User: The target is a carrier domain-containing protein from Micromonosporaceae, possibly just one domain of it.

Target sequence: MQRVASPTVAEIVDVVVRLLADECGMSEADVRDELEEGGWELPIDSLRIVEILTRVEQDFDVEVPADVDSARSMRSVRAFAEVVRAACTTSDRSPS

Starting minibinder, 63 residues: SSIRENKIALRKLFPKLIKLIPEKDRKELISLYEEVMAVELTDPKKLKKVMDKLFIEIFDKLP

Backbone model:
């Protein structure tokens, strides 16, 4: 039961970083360093994209819209986090 | 996450993504998707390679 907290972009980025760290066997700090060096772009690693989307939808109980803007956002950790945050805010539950 | 789990997730995601793609480009993407699903679970390098190719093409063909 949530009352106030839509997640922030930073909280969503943290989940993505943790996911990447767990999958790579790296520390979260090292993952952040690598993302920062790459301009916060998601790696060209489609398996991670699929896993990140699945896990984020589960953790935040949200369905990311299946539209062009959302699909394009999957190339950037920050853009993706903003799409997720917006989905949490505008649609507390899936559209009927 | 296992290769099998990623295939399952892609199986749910791809129908949503293909609807965003112009009809003329869908055959090529469907063929790549089928290629991904045909990769053996014991061949993770090939799975990653073909899935990366699929996603690069999807992003390239978005309107």
């Amino acid at each position: 039961m949530q009352r106030v907290a839509s997640p922030t972009v930073a909280e969503i980025v943290d989940v993505v970083v943790r996911l990447l760290a767990d999958e790579c066997g790296m520390s979260e700090a090292d993952v952040r360093d690598e993302l920062e060096e790459g301009g916060w772009e998601l790696p060209i690693d489609s398996l991670r994209i699929v896993e990140i989307l699945t896990r984020v939808e589960q953790d935040f109980d949200v369905e990311v819209p299946a539209d062009v803007d959302s699909a394009r956002s999957m190339r950037s950790v920050r853009a993706f986090a903003e799409v997720v945050r917006a989905a949490c805010t505008t649609s507390d539950r899936s559209p009927s | 996450s296992s290769i099998r789990e990623n295939k399952i997730a892609l199986r749910k995601l791809f129908p949503k993504l293909i609807k965003l793609i112009p009809e003329k480009d869908r055959k090529e993407l469907i063929s790549l998707y089928e290629e991904v699903m045909a990769v053996e679970l014991t061949d993770p390098k090939k799975l990653k390679k073909v899935m990366d190719k699929l996603f690069i093409e999807i992003f390239d063909k978005l309107p």

Where does the binder sit?

Reply: It covers a mostly helical site spanning target Ile44 to Thr54 and Glu63 to Arg75, where hydrophobic side chains lie among charged ones. All structures and binding effects here are computed predictions, not experimental measurements.

User: With the starting design as the baseline, what do the binder changes Asn6→Leu, Met51→Tyr and Leu62→Met do?

Reply: Asn6 touches target Leu47, Met51 rests on target Ser46 and Leu47, and Leu62 meets target Ala71 and Arg72. The predicted effect is negative. No reliable pose emerges; tyrosine may crowd the interface, but the changes cannot be separated.

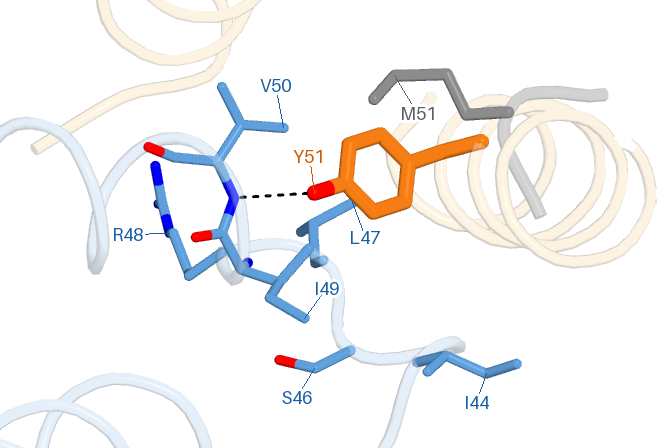
Binder Met51→Tyr near target Ser46, Leu47 and Val50, with the old side chain gray, the new one orange and target residues blue. Dashes in these pictures mark polar contacts in a single prediction; the description keeps to bonds found in a majority of the models.

User: What about Leu41→Glu?

Reply: Leu41 lies in a binder loop, making no lasting target contact. The predicted effect is neutral. Glutamate makes none either, which probably explains the tolerance.

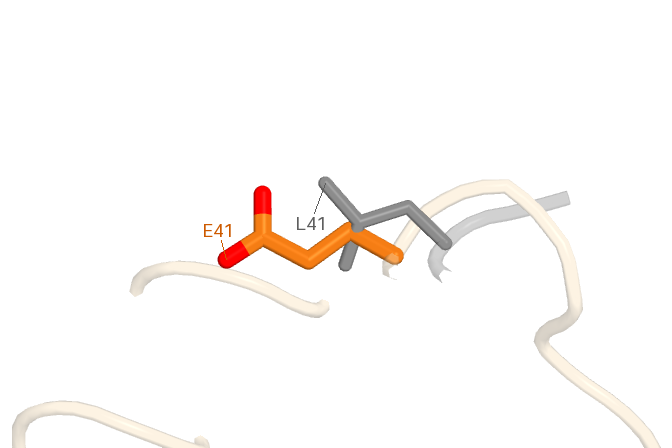
Binder Leu41→Glu, with no target residue close enough to draw.

User: And Asn6→Arg, Pro15→Arg and Lys49→Glu?

Reply: Only Asn6, in binder helix 1, touches the target, at Leu47. This variant is expected to bind about as well as the baseline. Arg6 forms salt bridges with target Glu23 and Glu51, perhaps too exposed to water to add much.

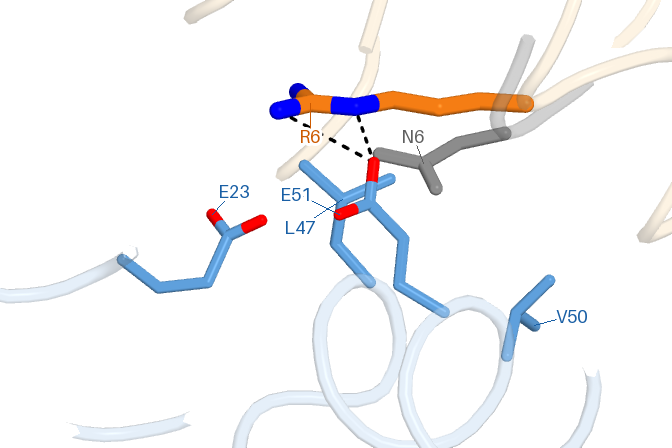
Binder Asn6→Arg with target Glu23, Leu47, Val50 and Glu51.

User: What does Glu40→Lys do?

Reply: Glu40 is a binder loop residue without a steady target partner. Reversing its charge has a neutral predicted effect. Lysine finds no partner either, though binder Ser1 loses its hydrogen bond to target Glu51.

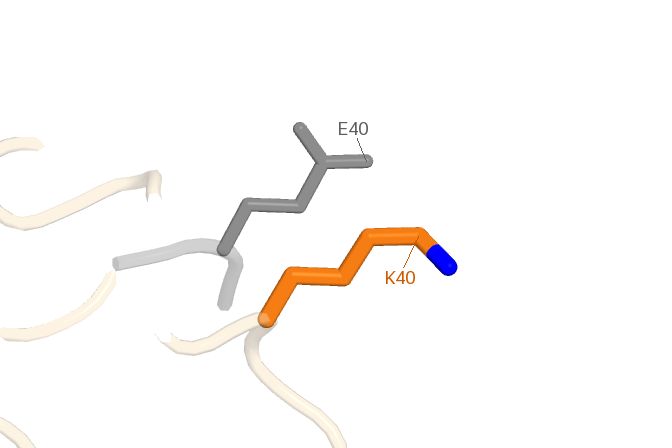
Binder Glu40→Lys, with no target residue in drawing range.

User: How about Lys16→Met, Asp52→Ser and Phe55→Ala?

Reply: Lys16 forms a salt bridge with target Glu63, Asp52 hydrogen-bonds to target Ser46, and Phe55 lies against target Ser46 and Val50. A weaker binder is expected. Its placement is uncertain, plausibly because a charge pair and an aromatic surface disappear together.

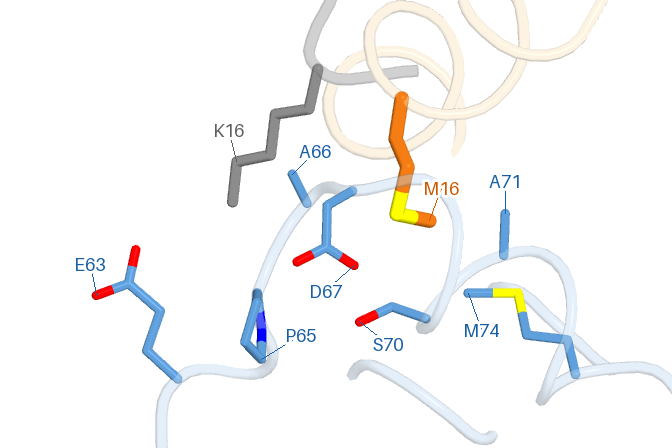
Binder Lys16→Met near target Glu63, Ala66 and Asp67.

User: What happens with binder Leu47→Phe?

Reply: This leucine, in binder helix 3, touches the target's own Leu47. The predicted effect is strongly positive, and this variant becomes the baseline. Phenylalanine keeps that contact, and binder Phe59 gains one with target Ile44. The larger ring probably covers the target's leucine more fully.

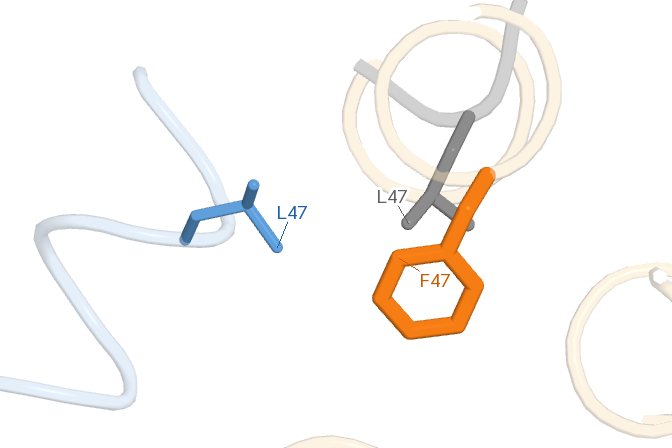
Binder Leu47→Phe beside target Leu47.

User: And Asn6→Leu, Leu20→Glu and Phe55→Asn?

Reply: Asn6 grazes target Leu47 and Val50, Leu20 rests on target Ala66, Asp67 and Val68, and Phe55 covers target Ser46, Ile49 and Val50. This is expected to be a much weaker binder. No dependable pose is found. Polar groups likely suit these hydrophobic contacts poorly, and glutamate may repel target Asp67.

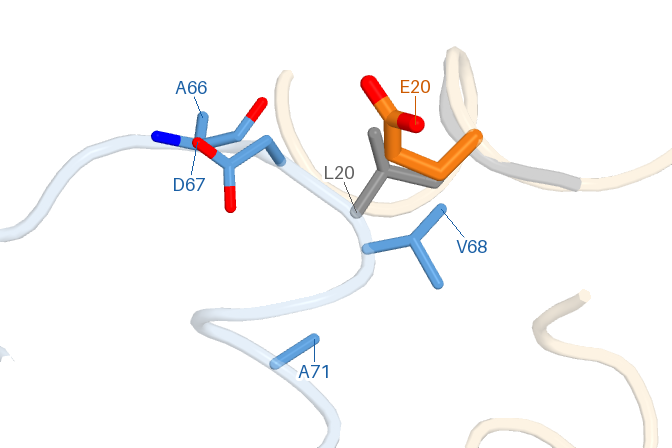
Binder Leu20→Glu, overlaid on the baseline pose, with target Ala66, Asp67 and Val68.

User: What of Ser1→Tyr, Lys16→Ile and Leu20→Gly?

Reply: Ser1 hydrogen-bonds to target Glu51, while Lys16 and Leu20 hold binder helix 1 against target Glu63 and Ala66 to Val68. The predicted effect is strongly negative. The binder has no clear placement, possibly because that helix loses both a salt bridge and hydrophobic bulk.

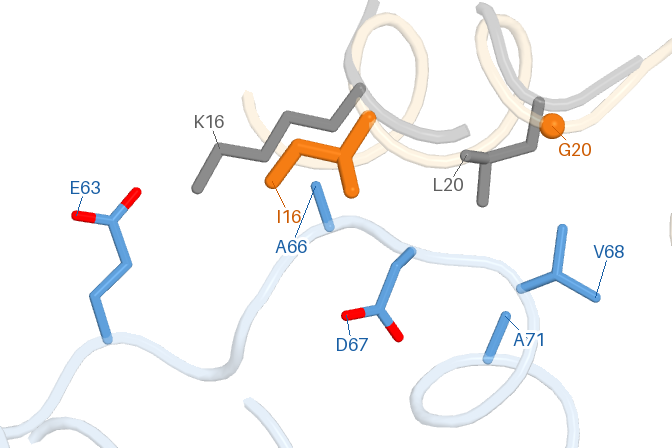
Binder Lys16→Ile and Leu20→Gly, overlaid on the baseline pose, with target Glu63, Ala66 and Val68.

User: How do Asn6→His, Glu28→Phe and Pro44→Ala fare?

Reply: Asn6 brushes target Leu47 and Val50; the other two lack steady target contacts. Overall, the predicted effect is neutral. His6 settles against both target residues and hydrogen-bonds to the backbone of target Leu47, but the accompanying changes may mask any benefit.

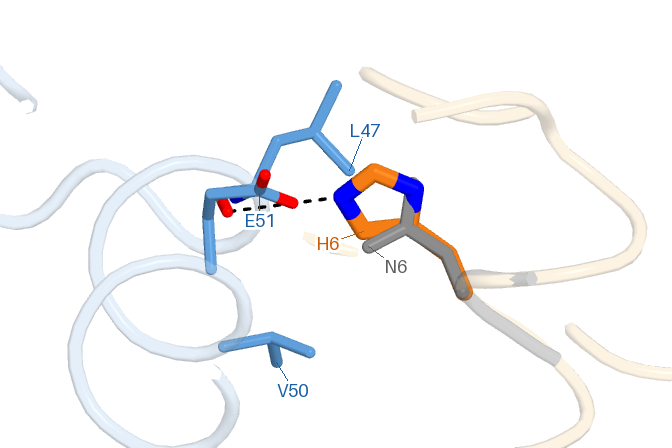
Binder Asn6→His with target Leu47, Val50 and Glu51.

User: What about Leu20→His, Met51→Tyr and Asp52→Ser?

Reply: Leu20 contacts target Ala66 to Val68, Met51 lies on target Ser46 and Leu47, and Asp52 hydrogen-bonds to target Ser46. Much weaker binding is expected. There is no trustworthy pose, perhaps because both ends of the site are disturbed at once.

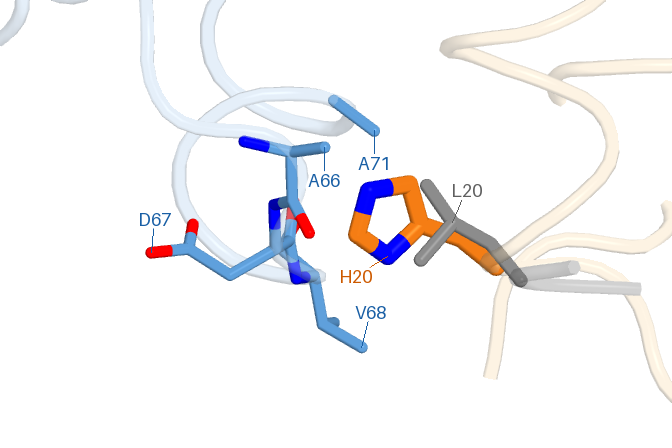
Binder Leu20→His near target Ala66, Asp67 and Val68.

User: And Met51→Gly alone?

Reply: Met51 reaches from binder helix 3 to target Ser46 and Leu47. The predicted effect is large and negative. Glycine scarcely reaches target Leu47, and binder Lys48 loses its contact there and its salt bridge to target Asp45. Binder Asp52 and Ile56 gain contacts, apparently too little to offset a likely cavity and a more flexible helix.

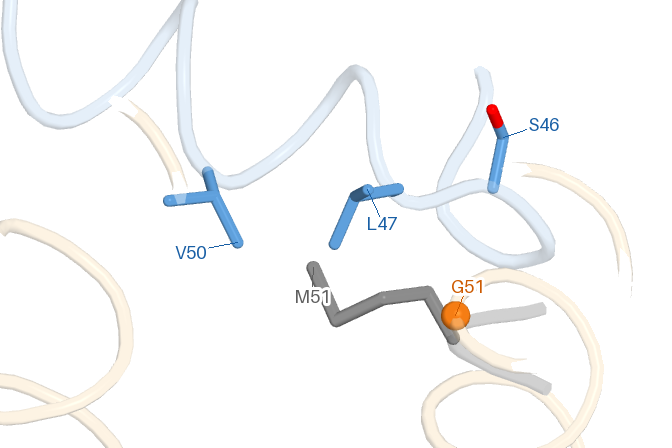
Binder Met51→Gly with target Ser46, Leu47 and Val50.

User: What does binder Val50→His do?

Reply: This helix 3 valine has no persistent target contact. The variant is expected to be a much weaker binder. Histidine has none either, so the contacts do not explain the result.

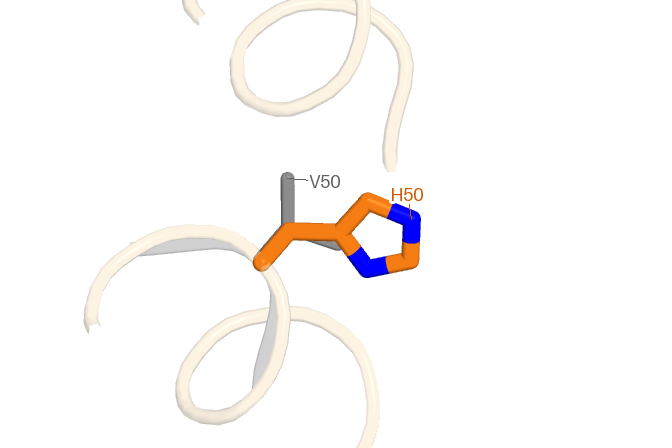
Binder Val50→His, with no target residue near enough to show.

User: And Lys16→Ile by itself?

Reply: Lys16 pairs with target Glu63 and leans on target Ala66. Here the predicted effect is strongly negative, and no convincing pose remains. Short, branched and uncharged, isoleucine cannot form the salt bridge, suggesting that lysine's reach and charge help anchor the binder.

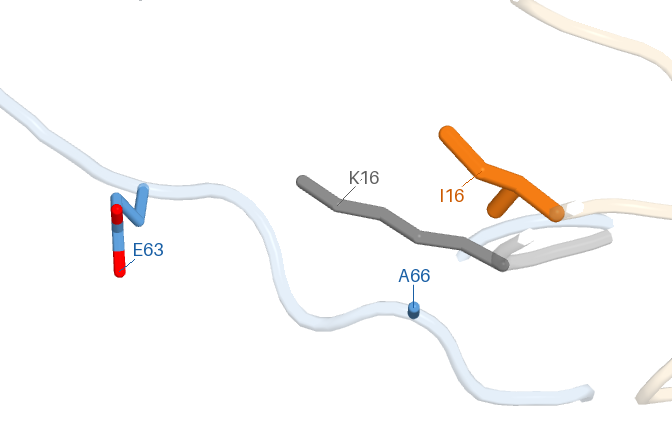
Binder Lys16→Ile with target Glu63 and Ala66.

User: What about Glu28→Phe alone?

Reply: Glu28, in binder helix 2, has no stable target contact. A weaker binder is expected. Phenylalanine adds no contact, so the interface offers no explanation.

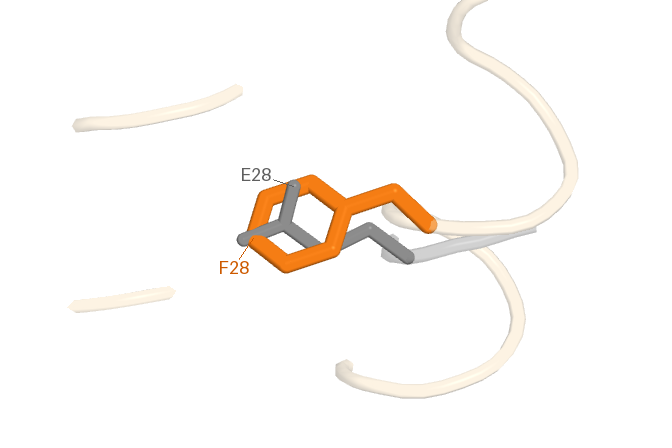
Binder Glu28→Phe, with no target residue close enough to appear.

User: How do Asn6→Tyr, Leu41→Glu and binder Val50→His do together?

Reply: Only Asn6 reaches the target, lightly touching its Leu47 and Val50. The predicted effect is positive, and all three changes join binder Phe47 in the baseline. Tyr6 lies across target Leu47, Val50 and Glu51 and hydrogen-bonds to that glutamate. Binder Ser1 adds a backbone hydrogen bond there, while binder Phe55 leaves target Val50. Tyrosine is a plausible contributor but is not isolated, and the contacts do not show why histidine is now tolerated.

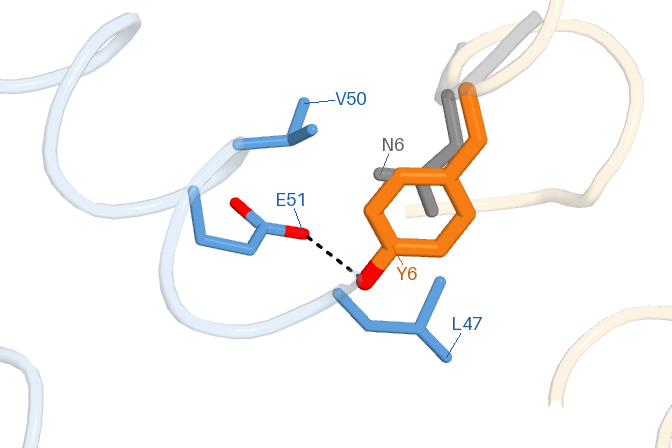
Binder Asn6→Tyr with target Leu47, Val50 and Glu51.

User: What follows from Tyr6→His, Pro15→Lys and His50→Ala?

Reply: Tyr6 covers target Leu47, Val50 and Glu51; the others have no regular target partner. This variant is expected to bind far more weakly. His6 keeps the same contacts, hydrogen bond included, so the cause is unclear. The smaller ring or effects within the binder could contribute.

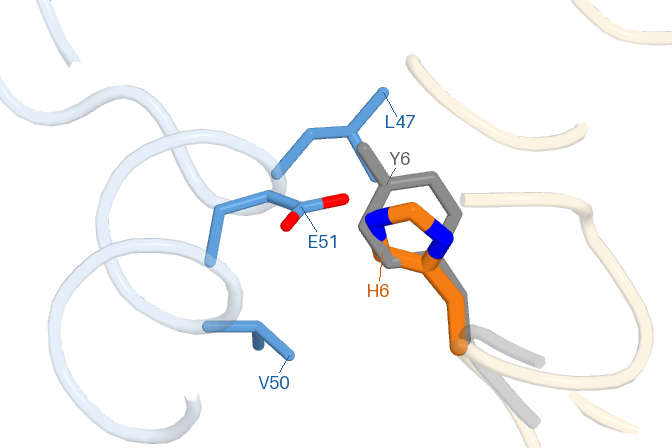
Binder Tyr6→His with target Leu47, Val50 and Glu51.

User: And Lys48→Gln?

Reply: Lys48, in binder helix 3, forms a salt bridge with target Asp45 and touches target Leu47. The predicted effect is strongly negative. Glutamine keeps the leucine contact but loses the bridge. The charge probably matters, especially as binder Asp52 also lies near target Asp45.

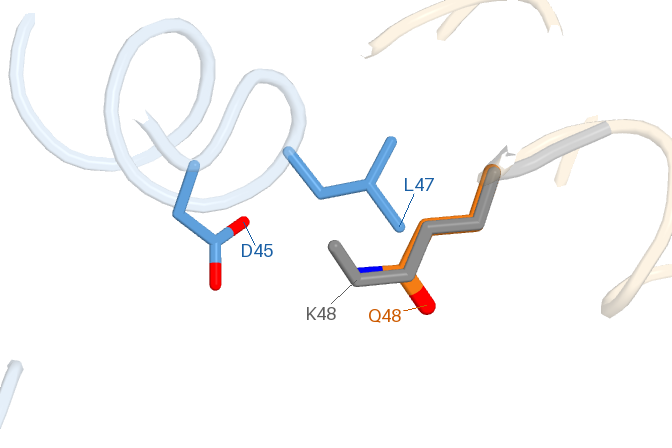
Binder Lys48→Gln with target Asp45 and Leu47.

User: What about Ser1→Gln?

Reply: Ser1, at the binder's amino terminus, hydrogen-bonds to target Glu51 through both backbone and side chain. The variant is expected to be a weaker binder. Glutamine merely rests against that glutamate, suggesting that the shorter serine places its donors better.

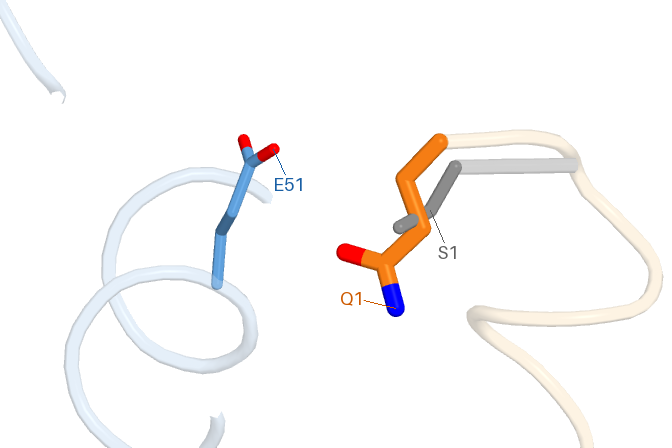
Binder Ser1→Gln with target Glu51.

User: Which design is best overall, and what does this target want?

Reply: The best carries the binder changes Asn6→Tyr, Leu41→Glu, Leu47→Phe and Val50→His. It has a confidently modelled interface and is expected to be a much stronger binder than the start.

Final sequence: SSIREYKIALRKLFPKLIKLIPEKDRKELISLYEEVMAVEETDPKKFKKHMDKLFIEIFDKLP

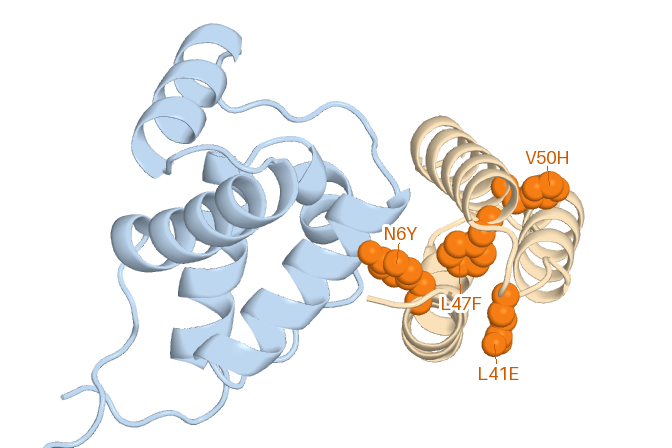
The final complex, with the target pale blue, the binder pale orange and side chains that differ from the start as orange spheres.

The predictions favor surrounding target Leu47 with large side chains: binder Phe47, Met51 and, less certainly, Tyr6. They also favor lysines at binder positions 16 and 48, facing target Glu63 and Asp45, and a small hydrogen-bond donor at position 1 for target Glu51.

Binder Leu20 and Phe55 supply hydrophobic contacts and Asp52 hydrogen-bonds to target Ser46, though the evidence for keeping them comes from combined changes. Binder Leu13, Ile56, Phe59 and Pro63 complete the modelled interface but are never varied.

The predictions argue against neutralizing either lysine, stripping the side chain from binder position 51, or making the hydrophobic contacts small or polar. Even binder positions without steady target contacts, such as 28 and 50, can alter predicted binding, in ways that depend on the accompanying changes.